Designing an antibody Fv against ATP synthase subunit delta

The starting design is an antibody Fv set against a mostly helical surface of ATP synthase subunit delta from a Saprospiraceae bacterium. All structures and binding effects here are computed estimates that experiments would need to confirm.

Target sequence: MSVTKLASRYAKSLLDLSQEQGVTEEVLSDVNGFQQMLENRDFKLLIDSPIINASKKSKIFKALFDGKVNKLTYAFFNIVLNKGREAYLPYIANEFVNQYRDLRGITTVKITMASQLSDDSLDAIKKKILDSNISANSLEVTTEIDPSIIGGYIVEIGDKLYDSSVLYQMNKLKKEFSTDLYEKTY

Starting design: VH: QVQLVQSGAEVKKPGSSVKVSCKASGGTFSNYTISWVRQAPGQGLEWMGRILILYGLINYAQKFQGRVTITADKSTSTAYMELSSLRSEDTAVYYCARRKYYDLDDLDYLESDVWGQGTAVTVSS VL: DIQMTQSPSSLSASVGDRVTITCRASQSISNYFSWYQQKPGKAPKLLIYAAKDLASGVPSRFSGSGSGTDFTLTITSLQPEDFATYYCQQRLGGSWTFGQGTKVEIK

Predicted structure:
Amino acid sequence: MSVTKLASRYAKSLLDLSQEQGVTEEVLSDVNGFQQMLENRDFKLLIDSPIINASKKSKIFKALFDGKVNKLTYAFFNIVLNKGREAYLPYIANEFVNQYRDLRGITTVKITMASQLSDDSLDAIKKKILDSNISANSLEVTTEIDPSIIGGYIVEIGDKLYDSSVLYQMNKLKKEFSTDLYEKTY
Amino acid sequence: QVQLVQSGAEVKKPGSSVKVSCKASGGTFSNYTISWVRQAPGQGLEWMGRILILYGLINYAQKFQGRVTITADKSTSTAYMELSSLRSEDTAVYYCARRKYYDLDDLDYLESDVWGQGTAVTVSS
Amino acid sequence: DIQMTQSPSSLSASVGDRVTITCRASQSISNYFSWYQQKPGKAPKLLIYAAKDLASGVPSRFSGSGSGTDFTLTITSLQPEDFATYYCQQRLGGSWTFGQGTKVEIK
């Protein structure tokens, strides 16, 4: 079984239990907090270490999480740790957030811009995406500045990409000039 | 094959307590979610609470909060429901049920339903 | 608490009839919803979980539909063994409530 399938099953179990317990938003907050902790190199190395014994990892998890996260979250972390599967926790956390978004109809959107757009311009783009019926209910938007696209913007929605950059148009024109050469090389 | 066998019928006086047992056989008891449901004569089903044994987490219906205690003993594979301060309105058949098979090690994840035979509790003076 | 309202409270039907029972939640419960069958003197039996999924060993004449607040149990060709009381249950949040039940009687 792949890491992705195993992580998906653990995440599904946590999401369903959190829904059945009525604590989904608290567990989501705890999972997001766990993801932020993974940005710390020492914590990530602790998670991945095959040398640090389970007893020591358990004491560290207790100090970090006991009384600081929801009881369901802490119990779940301990179950995973006791099975020696804590190295999967980063993948489980990512899957939990993805499955939560699917449950709530939240569509993730990444907007890459050549230069920072105004808040009004970003709101117009967001409205356009919502009006297109690509999104179910709401958007979770991240933005990025990349001057190498020269102008315009790129919108990534899930696994789909809508490139309205100047760089794309220039490359499209270059490819059209190269069509005869490209066909001959086939 | 999972089976849930409950303790026998009881007759109780008002103000007393009753503790109903639910012994599981088959499967891995620590992976069970055990719910307690009662049914008064001629009435519908009423959910009382549940225990998520693997997580050690317990929830009670608001109506029974303060009067019901749900526990589990992993060494005997037995869940318990104790209802205190009994009234005549507590006369019912009490069921234990495993609603969801929960096993993180098993790739074959099934929603299944196993019920005990029921325990009749009569509260009369 | 999320309230579950079944309709009708009872119905009379003949063998071979198509039967429809509805259940409405007081708020959205997504698909955290189940249908049960109970015969007199017996424990309830799970028919449908996750609103639409047949439990193990349940005949294909049973089907569930709905999401959110409105749910339907359908029996496409009623059999003699289907005369029973049917309950819906929601499983969202810390308190899992049942509907009041629908009794299906032989006409």

H: and L: mark the heavy and light chains, each numbered sequentially; unprefixed residues are the target's. In CDR-H2, H:Y55 lies against L17, L72, A75, F76 and I79. From CDR-H3, H:D105 forms salt bridges with K83 and R85. The light chain covers D16, Q19 and E20.

1. Would H:L57W/L:G93E bind the target more weakly than the starting design, or more strongly? Prediction: Far more weakly. H:L57 in CDR-H2 rests on K71 and L72, while L:G93 in CDR-L3 shares a backbone hydrogen bond with Q19. The mutant has no reliable placement, so whether either larger side chain crowds the target is unclear. The start remains the running best.

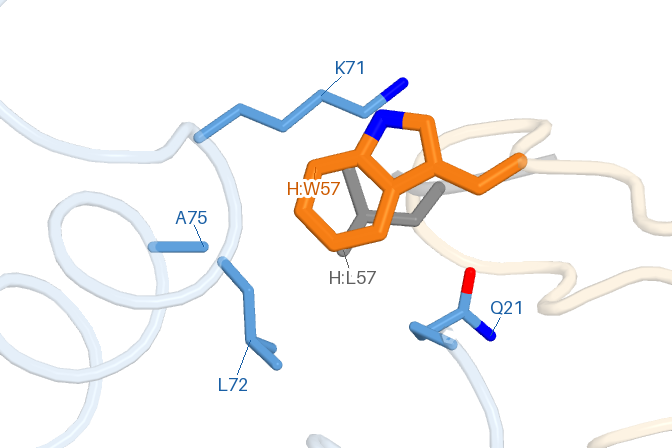
H:L57W near target Q21, K71, L72 and A75, with the old side chain gray, the new one orange and target residues blue. Throughout, dashed lines are the polar contacts of just the one model drawn; the discussion ignores those that don't recur across predictions.

2. Claim: H:Y102R/H:L104M/L:L92F and the running best bind about equally. True or false? Prediction: False; the mutant binds better. In CDR-H3, H:M104 trades leucine's I79 contact for S13 and F76, keeps Y10, and hydrogen-bonds to R9 through its backbone. Flexible methionine may fit this surface better. H:R102 gives up tyrosine's packing on S13 and L17, and L:F92 only brushes Q19, where leucine sat snugly. Credit cannot be divided, and all three substitutions carry forward.

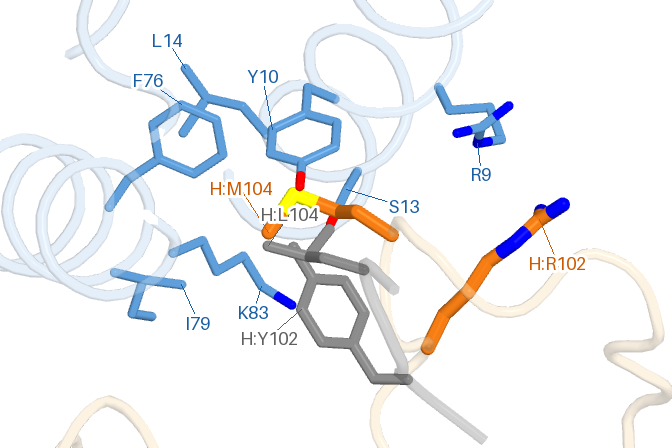
H:L104M and H:Y102R with target R9, Y10, S13, F76 and I79.

3. Does L:S30Y leave the target more firmly bound than the running best does? Prediction: Yes, more firmly. The CDR-L1 serine hardly reaches L103. Tyrosine lies against L103 and R104 and hydrogen-bonds to R104, suggesting that a long ring with a polar tip suits this patch. The substitution is kept.

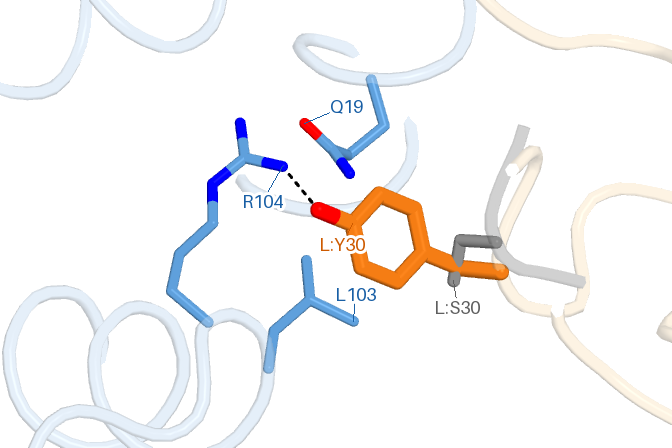
L:S30Y with target Q19, L103 and R104.

4. Should L:R91K/L:G93Y/L:G94N be avoided? Prediction: Yes, binding drops sharply. In CDR-L3, L:Y93 meets G22 but loses glycine's backbone bond to Q19. L:K91 and L:N94 only skim the target, like their predecessors, and L:Y32 slips off E20. Replacing adjacent glycines may strain the loop. The running best stands.

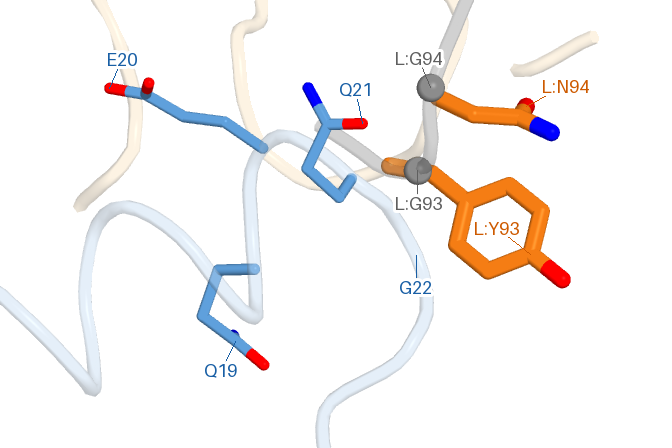
L:G93Y and L:G94N with target Q19, E20, Q21 and G22.

5. Would H:L107D/L:R91L bind more weakly than the running best, or more strongly? Prediction: More strongly. H:L107 in CDR-H3 rests on M1 and R9, whereas aspartate forms salt bridges with K5 and R9. Position L:91 grazes E20 before and after. Charge pairing is the likelier explanation, though neither substitution is tried alone. Both carry forward.

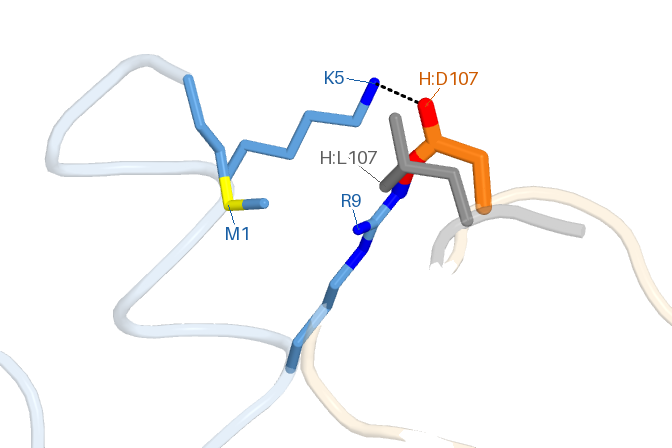
H:L107D with target M1, K5 and R9.

6. Claim: H:Y55K/H:D106E/L:F92I binds about as well as the running best. True or false? Prediction: False; it binds far worse. No dependable pose emerges. H:D106 had only grazed R9 and L:F92 had rested on Q19, but H:Y55 had covered the hydrophobic patch around L72 and F76. Putting a charge there is the main suspect. The mutant is dropped.

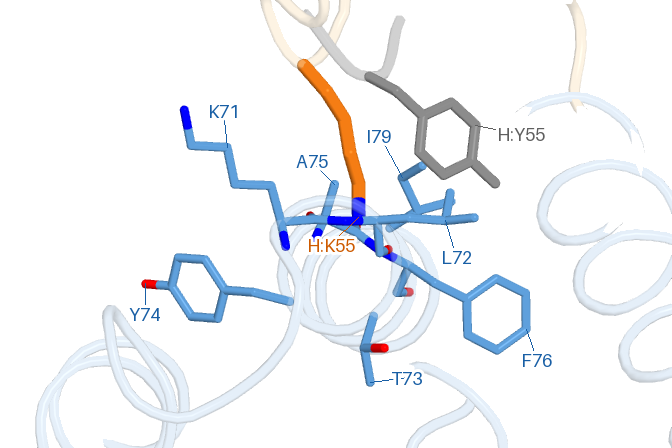
H:Y55K, overlaid on the earlier design's pose, with target L72, A75, F76 and I79.

7. Does L:Y30E hold the target more firmly than the running best? Prediction: No, far less firmly. Glutamate still touches L103 but loses both the packing and the hydrogen bond with R104. Despite their opposite charges, no salt bridge forms, suggesting that tyrosine's shape matters more than charge here. Tyrosine stays.

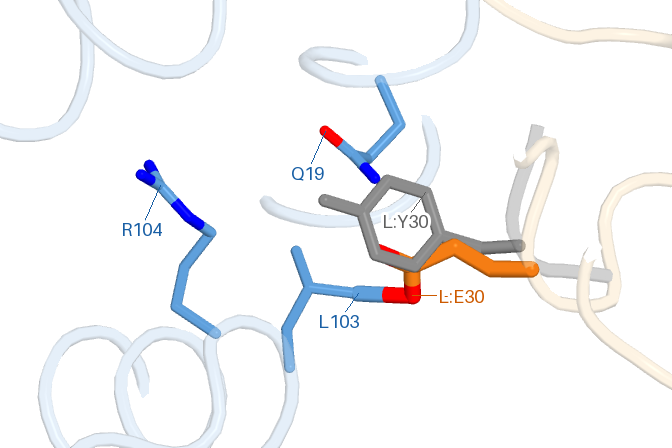
L:Y30E with target Q19, L103 and R104.

8. Should H:L57D be avoided? Prediction: Not necessarily; it is about neutral. Leucine lies against Q21, K71 and L72, while aspartate merely brushes Q21. H:Y55 leaves L17 and F76 for K71 and a hydrogen bond to Q21, and H:D103 gains a salt bridge with K83. These gains may offset the losses. The running best keeps leucine.

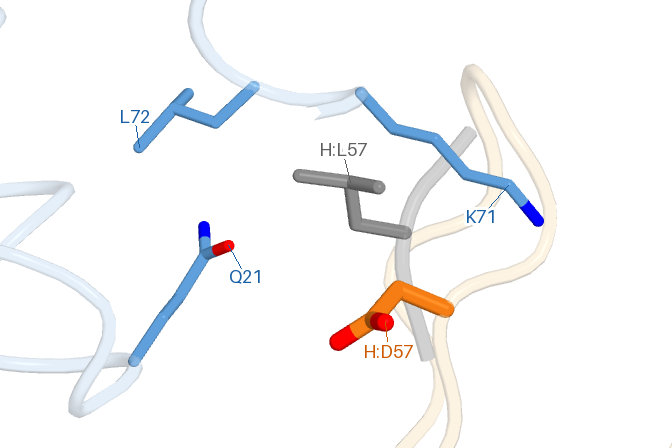
H:L57D with target Q21, K71 and L72.

9. Would H:L52I/H:L57G/L:Y32F bind more weakly than the running best, or more strongly? Prediction: More weakly. H:I52 touches Q21 where leucine touched L17, H:G57 makes no lasting contact, and H:Y55 shifts as in mutant 8. In CDR-L1, L:F32 preserves the ring's packing but lacks the hydroxyl that bonded to D16. Since that shift was tolerated earlier, the lost bond may contribute. Nothing is kept.

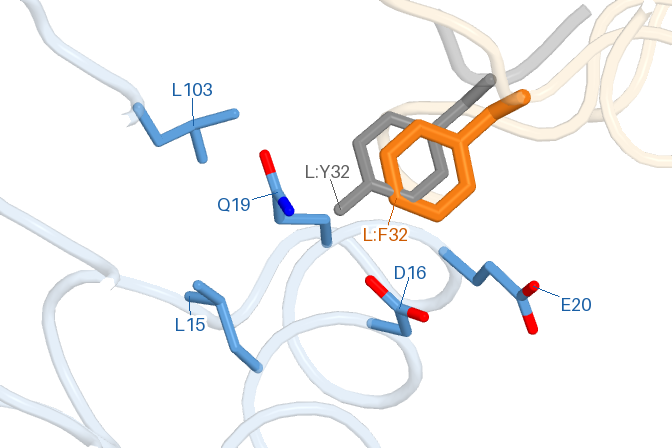
L:Y32F with target D16, Q19 and E20.

10. Claim: H:L57N/L:Y30K and the running best bind about equally. True or false? Prediction: False; the mutant binds worse. H:N57 loses K71 and L72, H:Y55 leaves L17 and F76, and H:L54 leaves I79. L:K30 retains L103 but not R104, whose positive charge it shares. That loss echoes mutant 7, though either substitution could be responsible. Both are discarded.

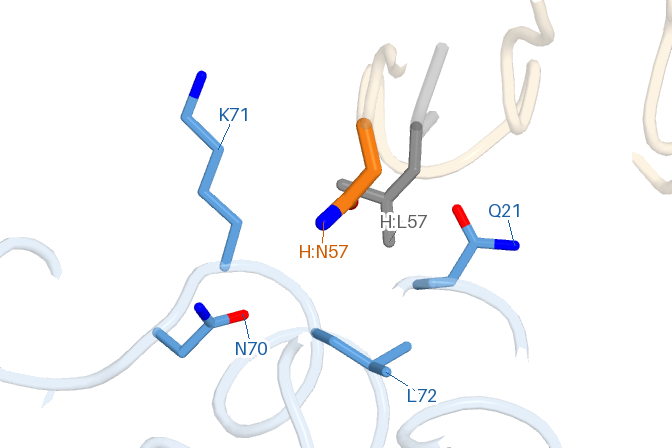
H:L57N with target Q21, K71 and L72.

11. Does H:L57I/L:G93E secure the target more firmly than the running best? Prediction: No, far less firmly. H:I57 keeps K71 and L72, but both it and H:R50 lose Q21. L:E93 retains the backbone bond to Q19 and adds contact with G22. These modest changes do not explain so large a drop, although replacing L:G93 is a feature shared with mutants 1 and 4. The running best is unchanged.

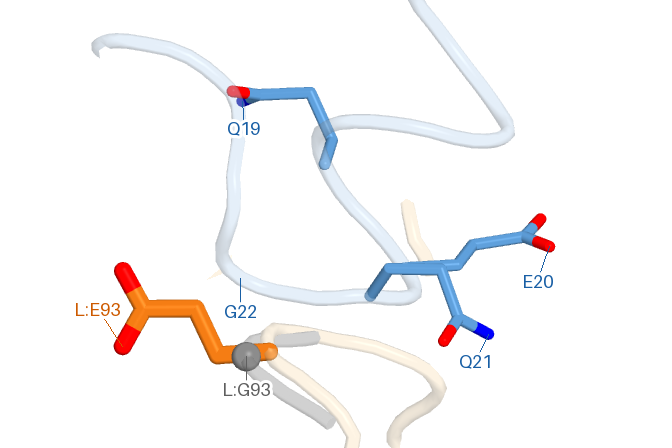
L:G93E with target Q19, E20, Q21 and G22.

12. Should H:D106Y be avoided? Prediction: Yes, binding drops. Both side chains at this CDR-H3 position make only glancing contact with R9, so the contacts offer no explanation. Aspartate may help through longer-range attraction to this basic region, and it stays.

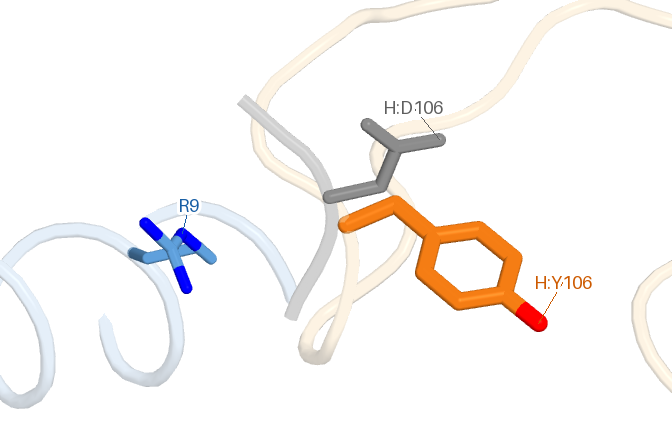
H:D106Y with target R9.

13. Would H:Y55K/L:L91M bind more weakly than the running best, or more strongly? Prediction: Far more weakly. As in mutant 6, the Fv has no trustworthy placement. L:L91 had scarcely touched E20, so losing the H:Y55 ring from the hydrophobic patch is the more plausible cause, though it is never tested alone. The mutant is set aside.

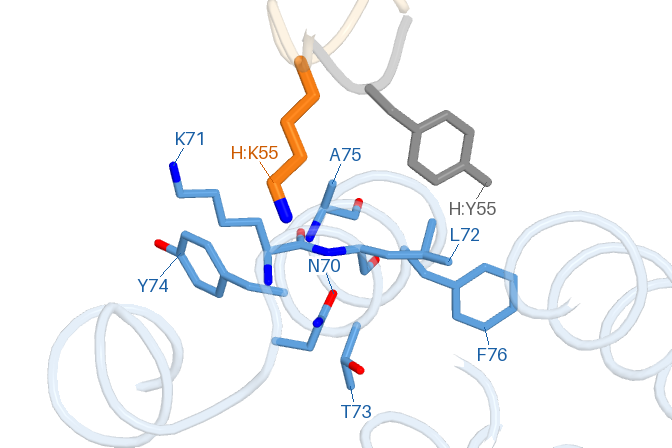
H:Y55K, overlaid on the earlier design's pose, with target K71, L72, A75 and F76.

14. Claim: L:Y32M/L:G93L binds about as well as the running best. True or false? Prediction: False; it binds far worse. L:M32 keeps Q19 and E20 but loses all of tyrosine's contact with D16. L:L93 holds the Q19 backbone bond and meets G22. L:W96 loses its bond to the E20 backbone, while H:R50 gains a salt bridge to E20. Either substitution may be at fault, and neither is kept.

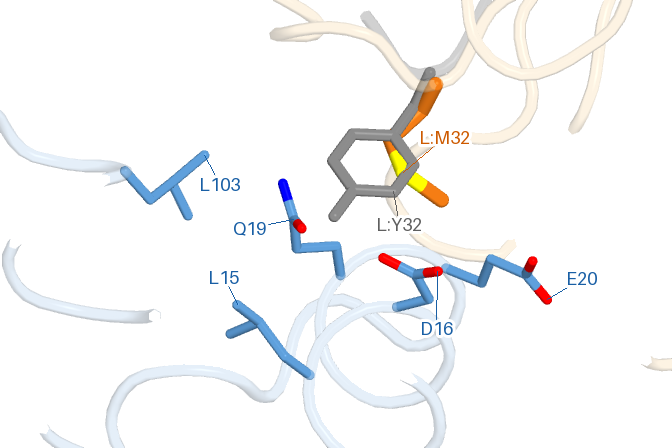
L:Y32M with target D16, Q19 and E20.

The overall best is mutant 5, carrying H:Y102R/H:L104M/H:L107D/L:S30Y/L:R91L/L:L92F. It has a confidently modelled interface and is predicted to bind far better than the start.

Final design: VH: QVQLVQSGAEVKKPGSSVKVSCKASGGTFSNYTISWVRQAPGQGLEWMGRILILYGLINYAQKFQGRVTITADKSTSTAYMELSSLRSEDTAVYYCARRKYRDMDDDDYLESDVWGQGTAVTVSS VL: DIQMTQSPSSLSASVGDRVTITCRASQSIYNYFSWYQQKPGKAPKLLIYAAKDLASGVPSRFSGSGSGTDFTLTITSLQPEDFATYYCQQLFGGSWTFGQGTKVEIK

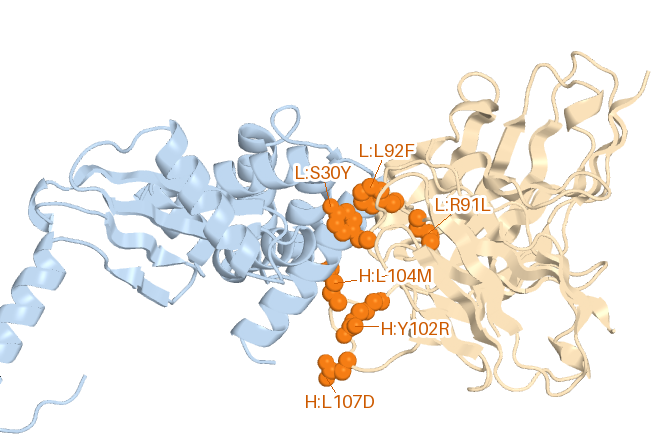
The final complex, with the target pale blue, the binder pale orange and side chains that differ from the start as orange spheres.

What does this target want from a binder? The predictions favor an aromatic ring at H:55 over the hydrophobic patch of L17, L72, A75, F76 and I79, with H:M104 reaching F76 and Y10 nearby. They favor acidic side chains in CDR-H3: H:D105 for K83 and R85, H:D107 for K5 and R9, and H:D106 despite its slight contact. On the light chain, they favor tyrosine at L:30 for L103 and R104, the only gain traced to a single substitution, and at L:32 for D16. Glycine looks safest at L:93, since every mutant replacing it fares far worse, albeit always with other changes. H:57 tolerates aspartate as well as leucine. The predictions argue against lysine at H:55, a charged residue at L:30, and tyrosine at H:106.